# An 84-residue minibinder against a Haladaptatus intracellular proteinase inhibitor

The starting design is an 84-residue minibinder that rests three helices against its target, an intracellular proteinase inhibitor from Haladaptatus. All structures and effects on binding described here are computed predictions, and none comes from an experiment.

Target sequence: MNRRRFLAAGLSGVSTLAGCLGGASDTDSSSTESTGTTAETRTATGTRTTDETRTTTESGSRGGANRTVTVADAGTLEAGDVSVAIDLTKSEITADHTAEVVFSLRNRTSASVTLSYTLPRGLNVVTGSKSNGDARLLLVGQGEQWNRTDGCWQPDARTLARGMPDTERSITLAGGETRREPYRLWNHPENASCFPAGTYEFVRAFRRNDSESTWRFGLSLS

Starting binder sequence: SRKEEIIKEIKETIKILKEILEKAKNSKDKELYNNIKAKLKEIDRKFELLKKLKDDKEFDAMELFIKQMLFDVAFMLKVLYASD

Predicted structure:
């Protein structure tokens, strides 16, 4: 299999997965593969004419990604004894900083509660998927020190695709304790542009004893 | 039904990604290769749970989770191939 087929198949979002499955038996790998030429179509800006209008605006992100972030849906955790909340502490993405949110987990009981969640490839990251499209965003937690690439709050691809196994983190909340964990918003390196506008859905699964609960929440970029 | 179509979509995507991984079995980056293989096994386990979820909200959340994991695998495969 060559890189063109892989890129087409691998960059598919929800809508592309639906299309792929719609013709799975007759589109086995061939038609999907033949459309996945990211390297041949990486002329996303093509000529510099779109930028030749001499924008004097300093584009620290180079993609013109001054964005305002809002909480589209704070979501709920279906555990009952632990509540979740999102606090948007920096709502602006600029050349000087990206947006920041804080996750608050509160033990609503008087007894100690222990939760665990997966760190994919050892990374403290939650991925968000754009509702209408293929774009992805990353909420990056403490302990991750990423370098920007391509003038965007965007990590190098090998930072995300490293050869490490998933790990787990456990947190124990005393009765009534609230734990606050800060996260920074970063662009996924597979996105065609820096911080595409739209609504993104994020999901994190928490495990307790013999059960698992999911927290699904949304952020909008405009 | 909607759930049946989603399950069919995920099943076919898993099949495709496994085929792509098999073609990279001789990759220089053995650690990334093995990590992708392990992620696909984890996705298989999550997929079995998805097929048994009856609550619509739980199903939708797990569907999103699995599709994000599938995207991660596809992205990791792209990086694997670029390293060779």
């Amino acid at each position: 299999m060559n890189r063109r087929r892989f890129l087409a198949a691998g960059l598919s979002g929800v809508s592309t997965l639906a299309g792929c499955l719609g013709g799975a038996s007759d589109t086995d790998s061939s038609s999907t593969e033949s459309t996945g030429t990211t390297a041949e179509t990486r002329t996303a800006t093509g000529t510099r004419t779109t930028d030749e209008t001499r924008t004097t605006t300093e584009s620290g992100s180079r993609g013109g990604a001054n964005r305002t972030v809002t909480v589209a849906d704070a979501g709920t955790l279906e555990a009952g004894d632990v509540s979740v909340a999102i606090d948007l502490t920096k709502s602006e993405i600029t050349a000087d900083h990206t947006a920041e949110v804080v996750f608050s987990l509160r033990n609503r009981t008087s007894a100690s509660v222990t939760l665990s969640y997966t760190l994919p490839r050892g990374l403290n990251v939650v991925t968000g998927s754009k509702s209408n499209g293929d774009a992805r965003l990353l909420l990056v937690g403490q302990g991750e020190q990423w370098n920007r690439t391509d003038g965007c709050w965007q990590p190098d691809a090998r930072t995300l695709a490293r050869g490490m196994p998933d790990t787990e983190r456990s947190i124990t909340l005393a009765g009534g304790e609230t734990r606050r964990e800060p996260y920074r918003l970063w662009n996924h390196p597979e996105n065609a542009s820096c911080f595409p506008a739209g609504t993104y859905e994020f999901v994190r699964a928490f495990r307790r004893n013999d059960s698992e609960s999911t927290w699904r929440f949304g952020l909008s970029l405009s | 039904s909607r759930k049946e179509e989603i399950i069919k979509e995920i099943k076919e995507t898993i099949k495709i990604l496994k085929e792509i991984l098999e073609k990279a079995k001789n990759s220089k980056d053995k650690e990334l290769y093995n990590n992708i293989k392990a992620k696909l096994k984890e996705i298989d386990r999550k997929f079995e749970l998805l097929k048994k979820l009856k609550d619509d909200k739980e199903f939708d959340a797990m569907e999103l989770f699995i599709k994000q994991m599938l995207f991660d695998v596809a992205f990791m495969l792209k990086v694997l191939y670029a390293s060779d």

Helix 3 supplies most of the interface. Its Leu64, Phe65 and Gln68 lie on the target's strands, around Thr127, Ser129 and Val203. Further along, binder Asp72 forms a salt bridge with target Arg121, and binder Phe75 settles among target Ala157, Leu160, Ala161, His188, Pro189 and Glu190. Helix 2 follows the target loop from Gly163 to Asp166, while helix 1 leans on target Phe6, Leu17 and Leu21. Each trial changes the parent, meaning the best design so far, and is judged against it.

Trial 1. V79M, near the end of helix 3, is predicted to be harmless. Valine sits against target Arg158 and Ala161. The longer methionine keeps Ala161 and exchanges Arg158 for Ala157, and the binder shifts on the target. One nonpolar contact seems to stand in for another without net gain, so the parent keeps Val79.

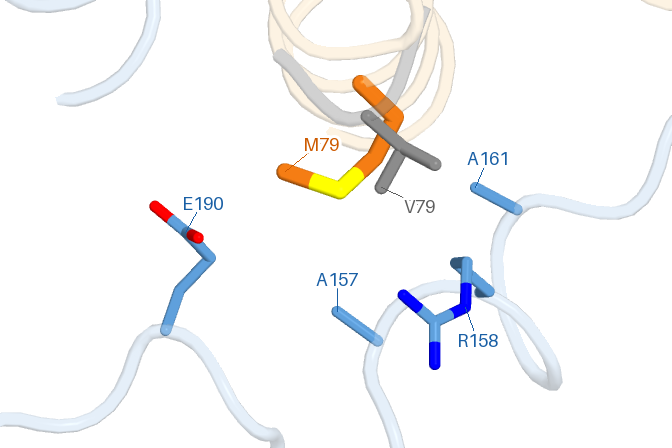
V79M beside target Ala157, Arg158, Ala161 and Glu190, with the old side chain in gray, the new one in orange and target residues in blue. Only one of the repeated predictions is pictured each time, with dashes for its possible hydrogen bonds; only those that persist from model to model count as bonds in the text.

Trial 2. Q68N, in the middle of helix 3, is predicted to be helpful. Glutamine hydrogen bonds to target Ser129 and to the backbone of target Thr127 and Glu201. Asparagine, one methylene shorter, keeps the bonds to Ser129 and Thr127 and gives up the one to Glu201. Since no contact is added, the benefit may come from a less flexible amide that fits more easily against the strands. Q68N is carried forward in the new parent.

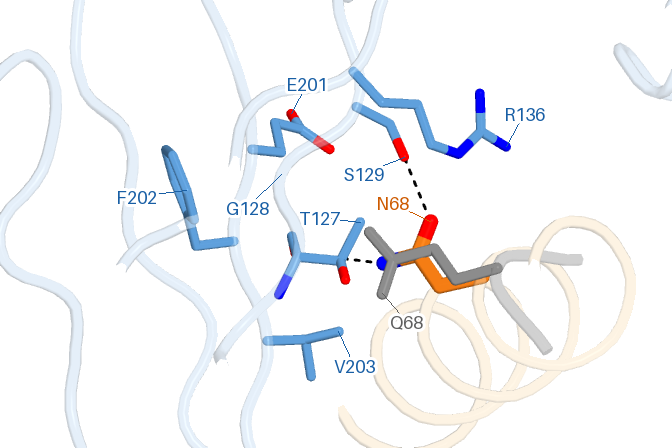
Q68N with target Thr127, Ser129, Glu201 and neighbouring residues.

Trial 3. The prediction for R2Y, at the start of helix 1, is that it is harmless. Neither arginine nor tyrosine makes lasting contact with the target from here. Some packing rearranges elsewhere, with binder Tyr81 reaching target Leu21 and binder Ile16 leaving target Phe6, but the design is no better overall. Arg2 stays.

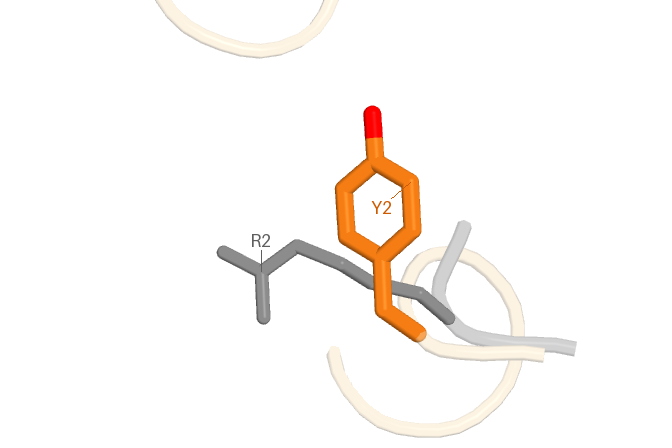
R2Y, with no target residue near enough to be drawn.

Trial 4. E12G, in helix 1, is also predicted to be harmless. The parent's glutamate only grazes target Met1, and glycine has no persistent partner. The pose moves, and binder Ile20 trades target Leu17 and Leu21 for Phe6. This suggests that helix 1 has more than one comparable way to meet these nonpolar residues. The change is not kept.

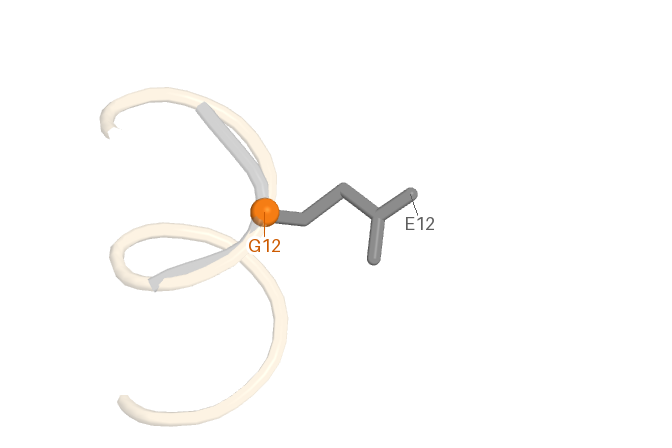
E12G, with the old binder overlaid on the new pose and no target residue close enough to show.

Trial 5. F65L, in helix 3, comes out as helpful in the prediction. Phenylalanine covers target Val203 and Ala205, whereas leucine touches only Val203. A smaller hydrophobic side chain may let the helix sit more comfortably on this strand, although the contacts alone do not establish why it is preferred. The parent now carries Q68N/F65L.

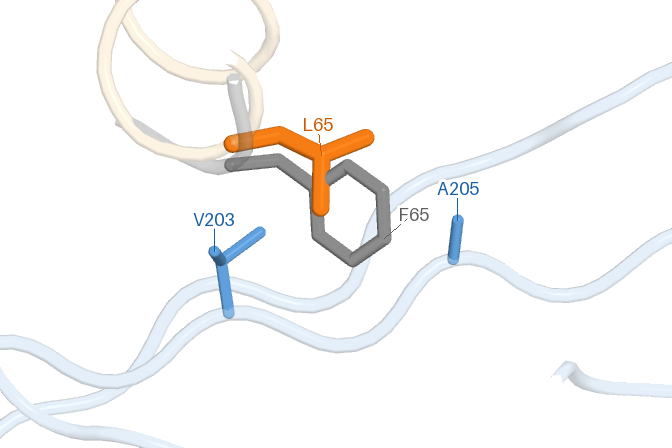
F65L next to target Val203 and Ala205.

Trial 6. L70E, in helix 3, is predicted to be very harmful. Leucine makes only glancing contact with target Leu11, yet with glutamate the binder can no longer be placed reliably on the target. So small a contact hardly accounts for the loss. More likely, Leu70 supports the binder's own hydrophobic packing, where a carboxylate would be costly to bury. The parent retains leucine.

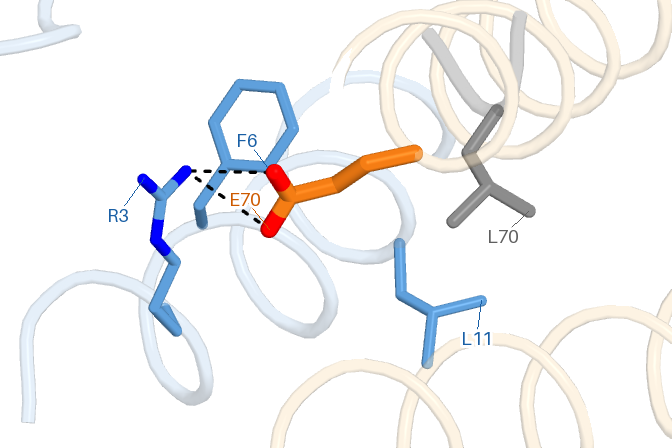
L70E with target Arg3, Phe6 and Leu11.

Trial 7. In helix 1, I20M is computed to be harmless. Isoleucine lies against target Leu17 and Leu21, and methionine against target Ala18 and Leu21. Binder Ala74 picks up the contact with target Leu17. Both side chains offer a nonpolar surface to a nonpolar stretch of target helix, which probably explains the tie. Ile20 remains.

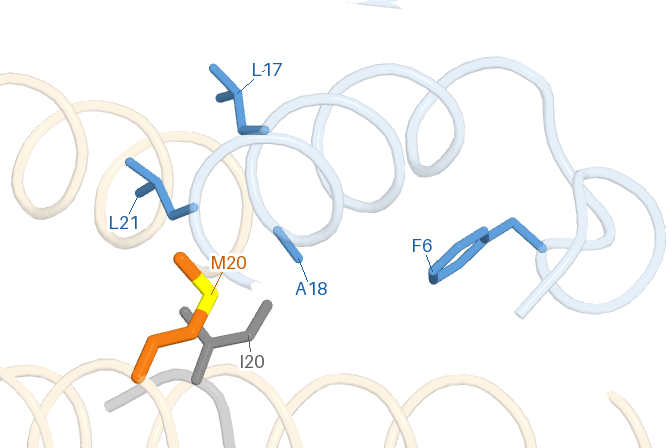
I20M among target Phe6, Leu17, Ala18 and Leu21.

Trial 8. L77K, in helix 3, is predicted to be severely harmful. The leucine just brushes target Leu17, and the lysine variant yields no dependable binding arrangement. The nearby target residues, including Phe6, Leu11 and Val14, are nonpolar and offer nothing to balance a charge. Lysine plausibly disturbs this region, the binder's own core, or both. The change is discarded.

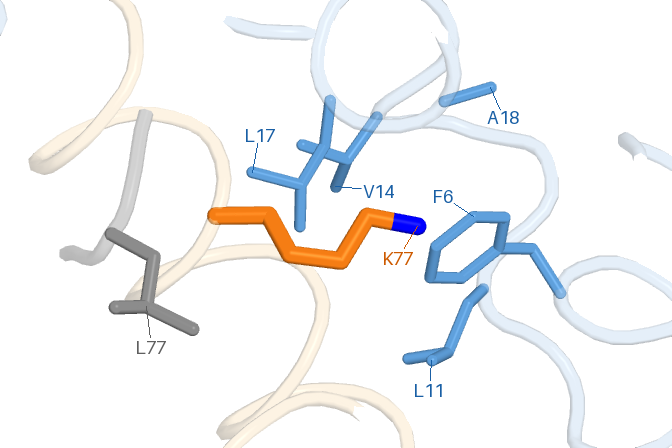
L77K overlaid on the parent's pose, with target Phe6, Leu11, Val14, Leu17 and Ala18.

Trial 9. F71E, in helix 3, is harmless according to the prediction. The phenylalanine ring touches target Leu11, Arg136, His188 and Glu190. Glutamate keeps the first two and, in a shifted pose, adds a salt bridge and a backbone hydrogen bond to Arg136. The position evidently accepts a charge, perhaps because the ring contributes less than its many neighbours suggest. With no overall gain, Phe71 stays.

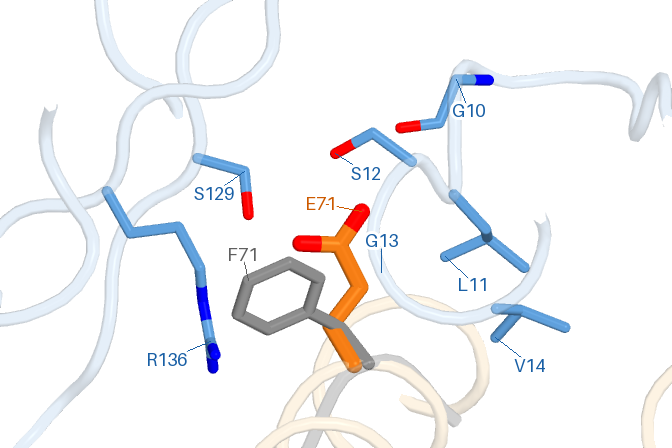
F71E with target Leu11, Val14, Ser129, Arg136 and nearby residues.

Trial 10. L64F, early in helix 3, is predicted to be harmful. Leucine fits among target Glu201, Val203 and Arg216. Phenylalanine keeps the first two, leaves Arg216 and reaches target Ser129 and Phe202, while neighbouring binder Leu65 loses its hold on Val203. The bulkier ring appears to spoil the way the two leucines share the strand surface, even though it touches more residues. The parent keeps Leu64.

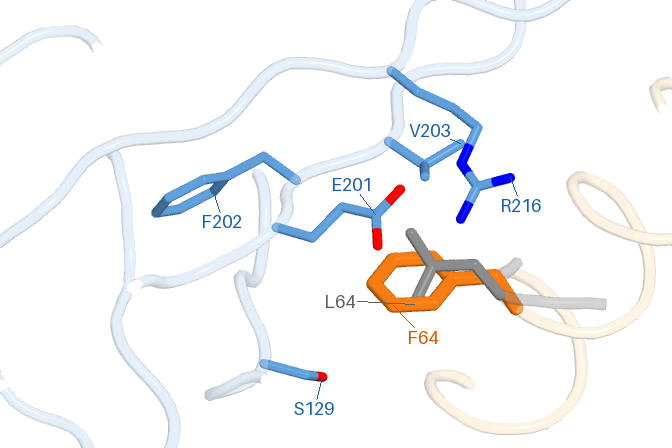
L64F against target Ser129, Glu201, Phe202, Val203 and Arg216.

Trial 11. At the end of helix 3, Y81Q is predicted to be harmless. Tyrosine has no regular contact with the target, and glutamine merely skims target Leu17 and Cys20. Exchanging the ring for an amide thus seems to remove little and add little. The parent is unchanged.

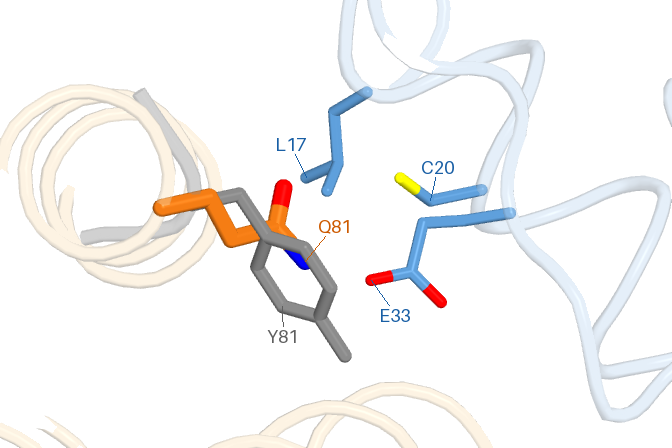
Y81Q with target Leu17, Cys20 and Glu33.

Trial 12. F71A, in helix 3, is modelled as harmless. Alanine gives up the ring's contacts with target Leu11, His188 and Glu190, but still touches target Arg136 and gains a backbone hydrogen bond to it. Because alanine, like glutamate, matches the parent, neither the ring nor a salt bridge appears necessary here. Contact with Arg136 is what all three residues share. The change is not adopted.

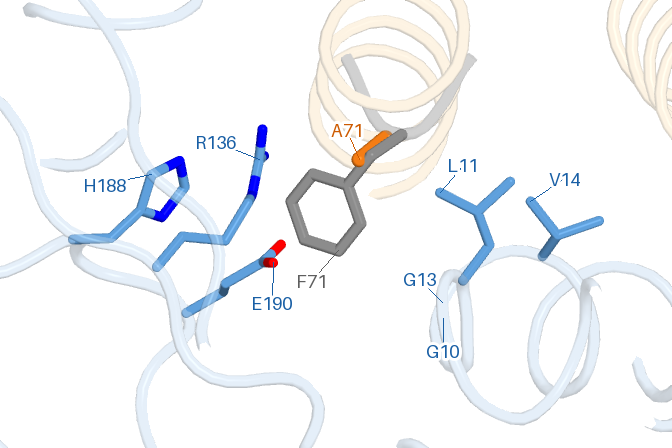
F71A with target Leu11, Val14, Arg136, His188 and Glu190.

Trial 13. E19R, a charge reversal in helix 1, is predicted to be neutral. Neither side chain engages the target consistently, which probably explains why the sign of the charge matters so little. Binder Lys78 gains a contact with target Leu17, without improving the design. Glu19 is retained.

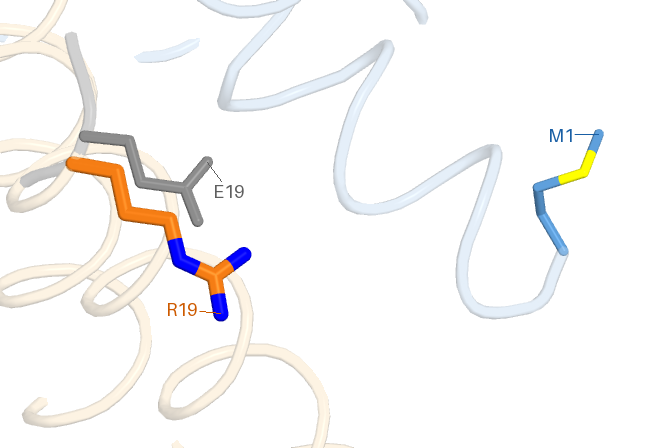
E19R and target Met1.

Trial 14. K67R, in helix 3, registers as harmless in the prediction. Lysine and arginine both make only faint contact with target Ala9 and Arg136. The positive charge is preserved and the larger guanidinium group finds no new partner, so the interface is much as before. Lys67 stays.

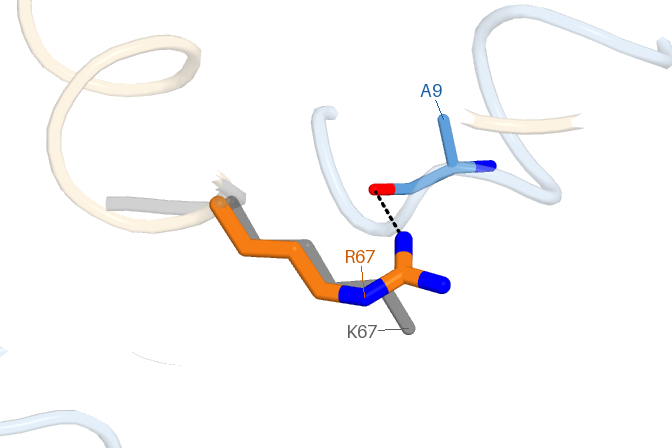
K67R and target Ala9.

Trial 15. L17Y, in the binder's helix 1, is predicted to be harmful. Binder Leu17 has no sustained target contact, whereas tyrosine reaches target Val14. The pose shifts, and binder Arg45 ends up near target Arg207, another positive charge. That repulsion, or the strain of fitting a large ring between the helices, may outweigh the added contact. The parent keeps its leucine.

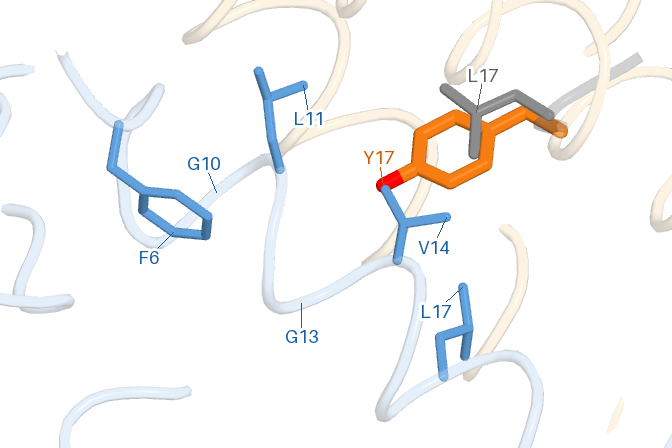
Binder change L17Y with target Phe6, Leu11, Val14 and Leu17.

Trial 16. In helix 2, E31R is predicted to be harmless. Glutamate rests on target Gly163, and arginine does the same while adding a hydrogen bond to that residue's backbone. Glycine presents no charged side chain, so either sign appears acceptable, and the extra bond may gain little in competition with water. The change is not carried forward.

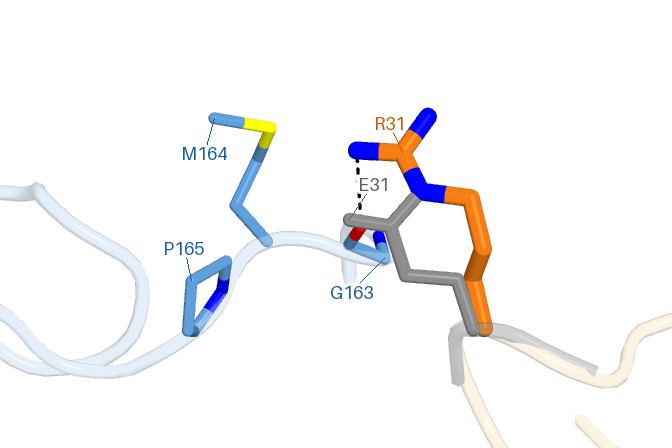
E31R beside target Gly163, Met164 and Pro165.

Trial 17. Y81A, at the end of helix 3, is computed to be harmless. Unlike tyrosine, alanine settles against target Leu21. Helix 1 gains contacts too, with binder Thr13, Ile20 and Ala24 meeting target Phe6, Val14 and Leu21 respectively. This added packing brings no clear advantage, so the parent stands.

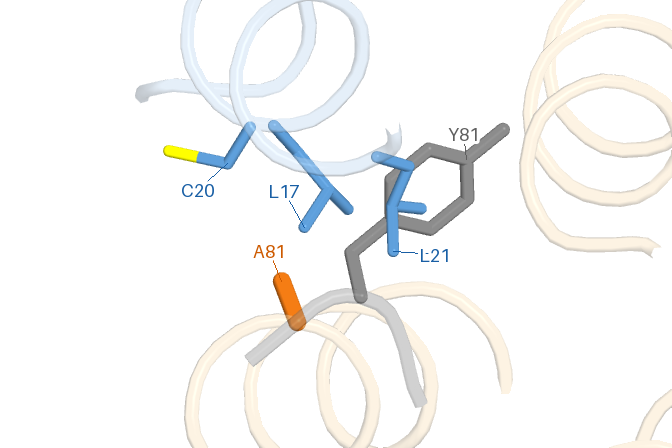
Y81A with target Leu17, Cys20 and Leu21.

Trial 18. Y81F, which removes the hydroxyl at the same position, is predicted to be harmless. Phenylalanine meets target Leu21, where tyrosine has no stable partner, and binder Lys78 reaches target Leu17. Glutamine, alanine and phenylalanine all perform about as well as tyrosine, suggesting that this position contributes little. Tyr81 is kept.

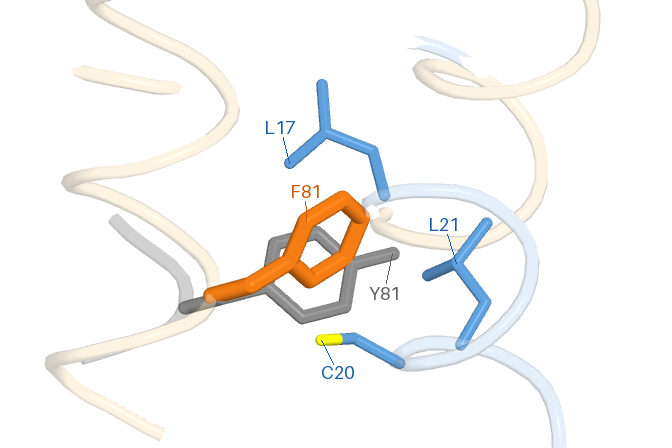
Y81F with target Leu17, Cys20 and Leu21.

## The final design

The best design is Q68N/F65L, the parent since trial 5. It is predicted to be far better than the starting design, and its interface is modelled with confidence.

Final binder sequence: SRKEEIIKEIKETIKILKEILEKAKNSKDKELYNNIKAKLKEIDRKFELLKKLKDDKEFDAMELLIKNMLFDVAFMLKVLYASD

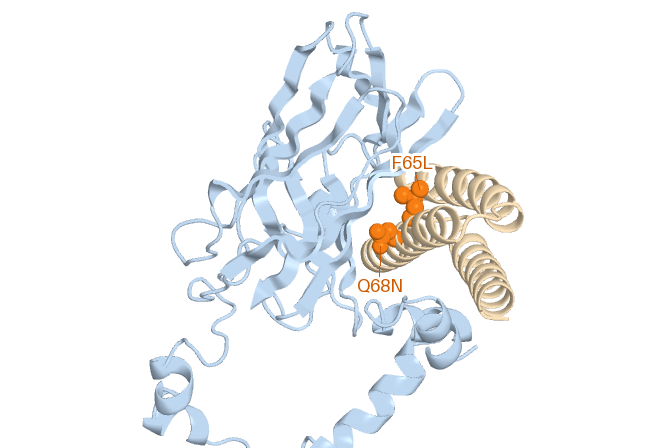
The whole final complex, with the target in pale blue, the binder in pale orange and the changed side chains, Asn68 and Leu65, as orange spheres.

## What this target wants from a binder

The predictions favor compact side chains where helix 3 crosses the target's strands. Binder position 68 does better with the shorter amide, asparagine, which bonds to target Thr127 and Ser129. Binder positions 64 and 65, both on target Val203, each do better with leucine than with phenylalanine.

The rest of the modelled interface combines nonpolar packing with paired charges. Binder Phe75, Met76 and Val79 gather around target Ala161, and binder Asn35 bonds to the backbone of target Gly163 and Met164. Binder Asp29, Lys39, Lys46, Asp72 and Lys78 form salt bridges with target Arg158, Asp166, Glu212, Arg121 and Glu190, in that order. Of these binder positions only 79 is varied, and it accepts methionine, so the importance of the others is inferred from the structure alone.

Binder positions 2, 12, 19, 20, 31, 67, 71 and 81 tolerate the changes tried, and extra contacts there bring no predicted benefit. The predictions favor keeping leucine at binder positions 17, 70 and 77, although these residues have little or no contact with the target. They argue against a large ring at 17 or 64, and most strongly against the charged residues tried at 70 and 77.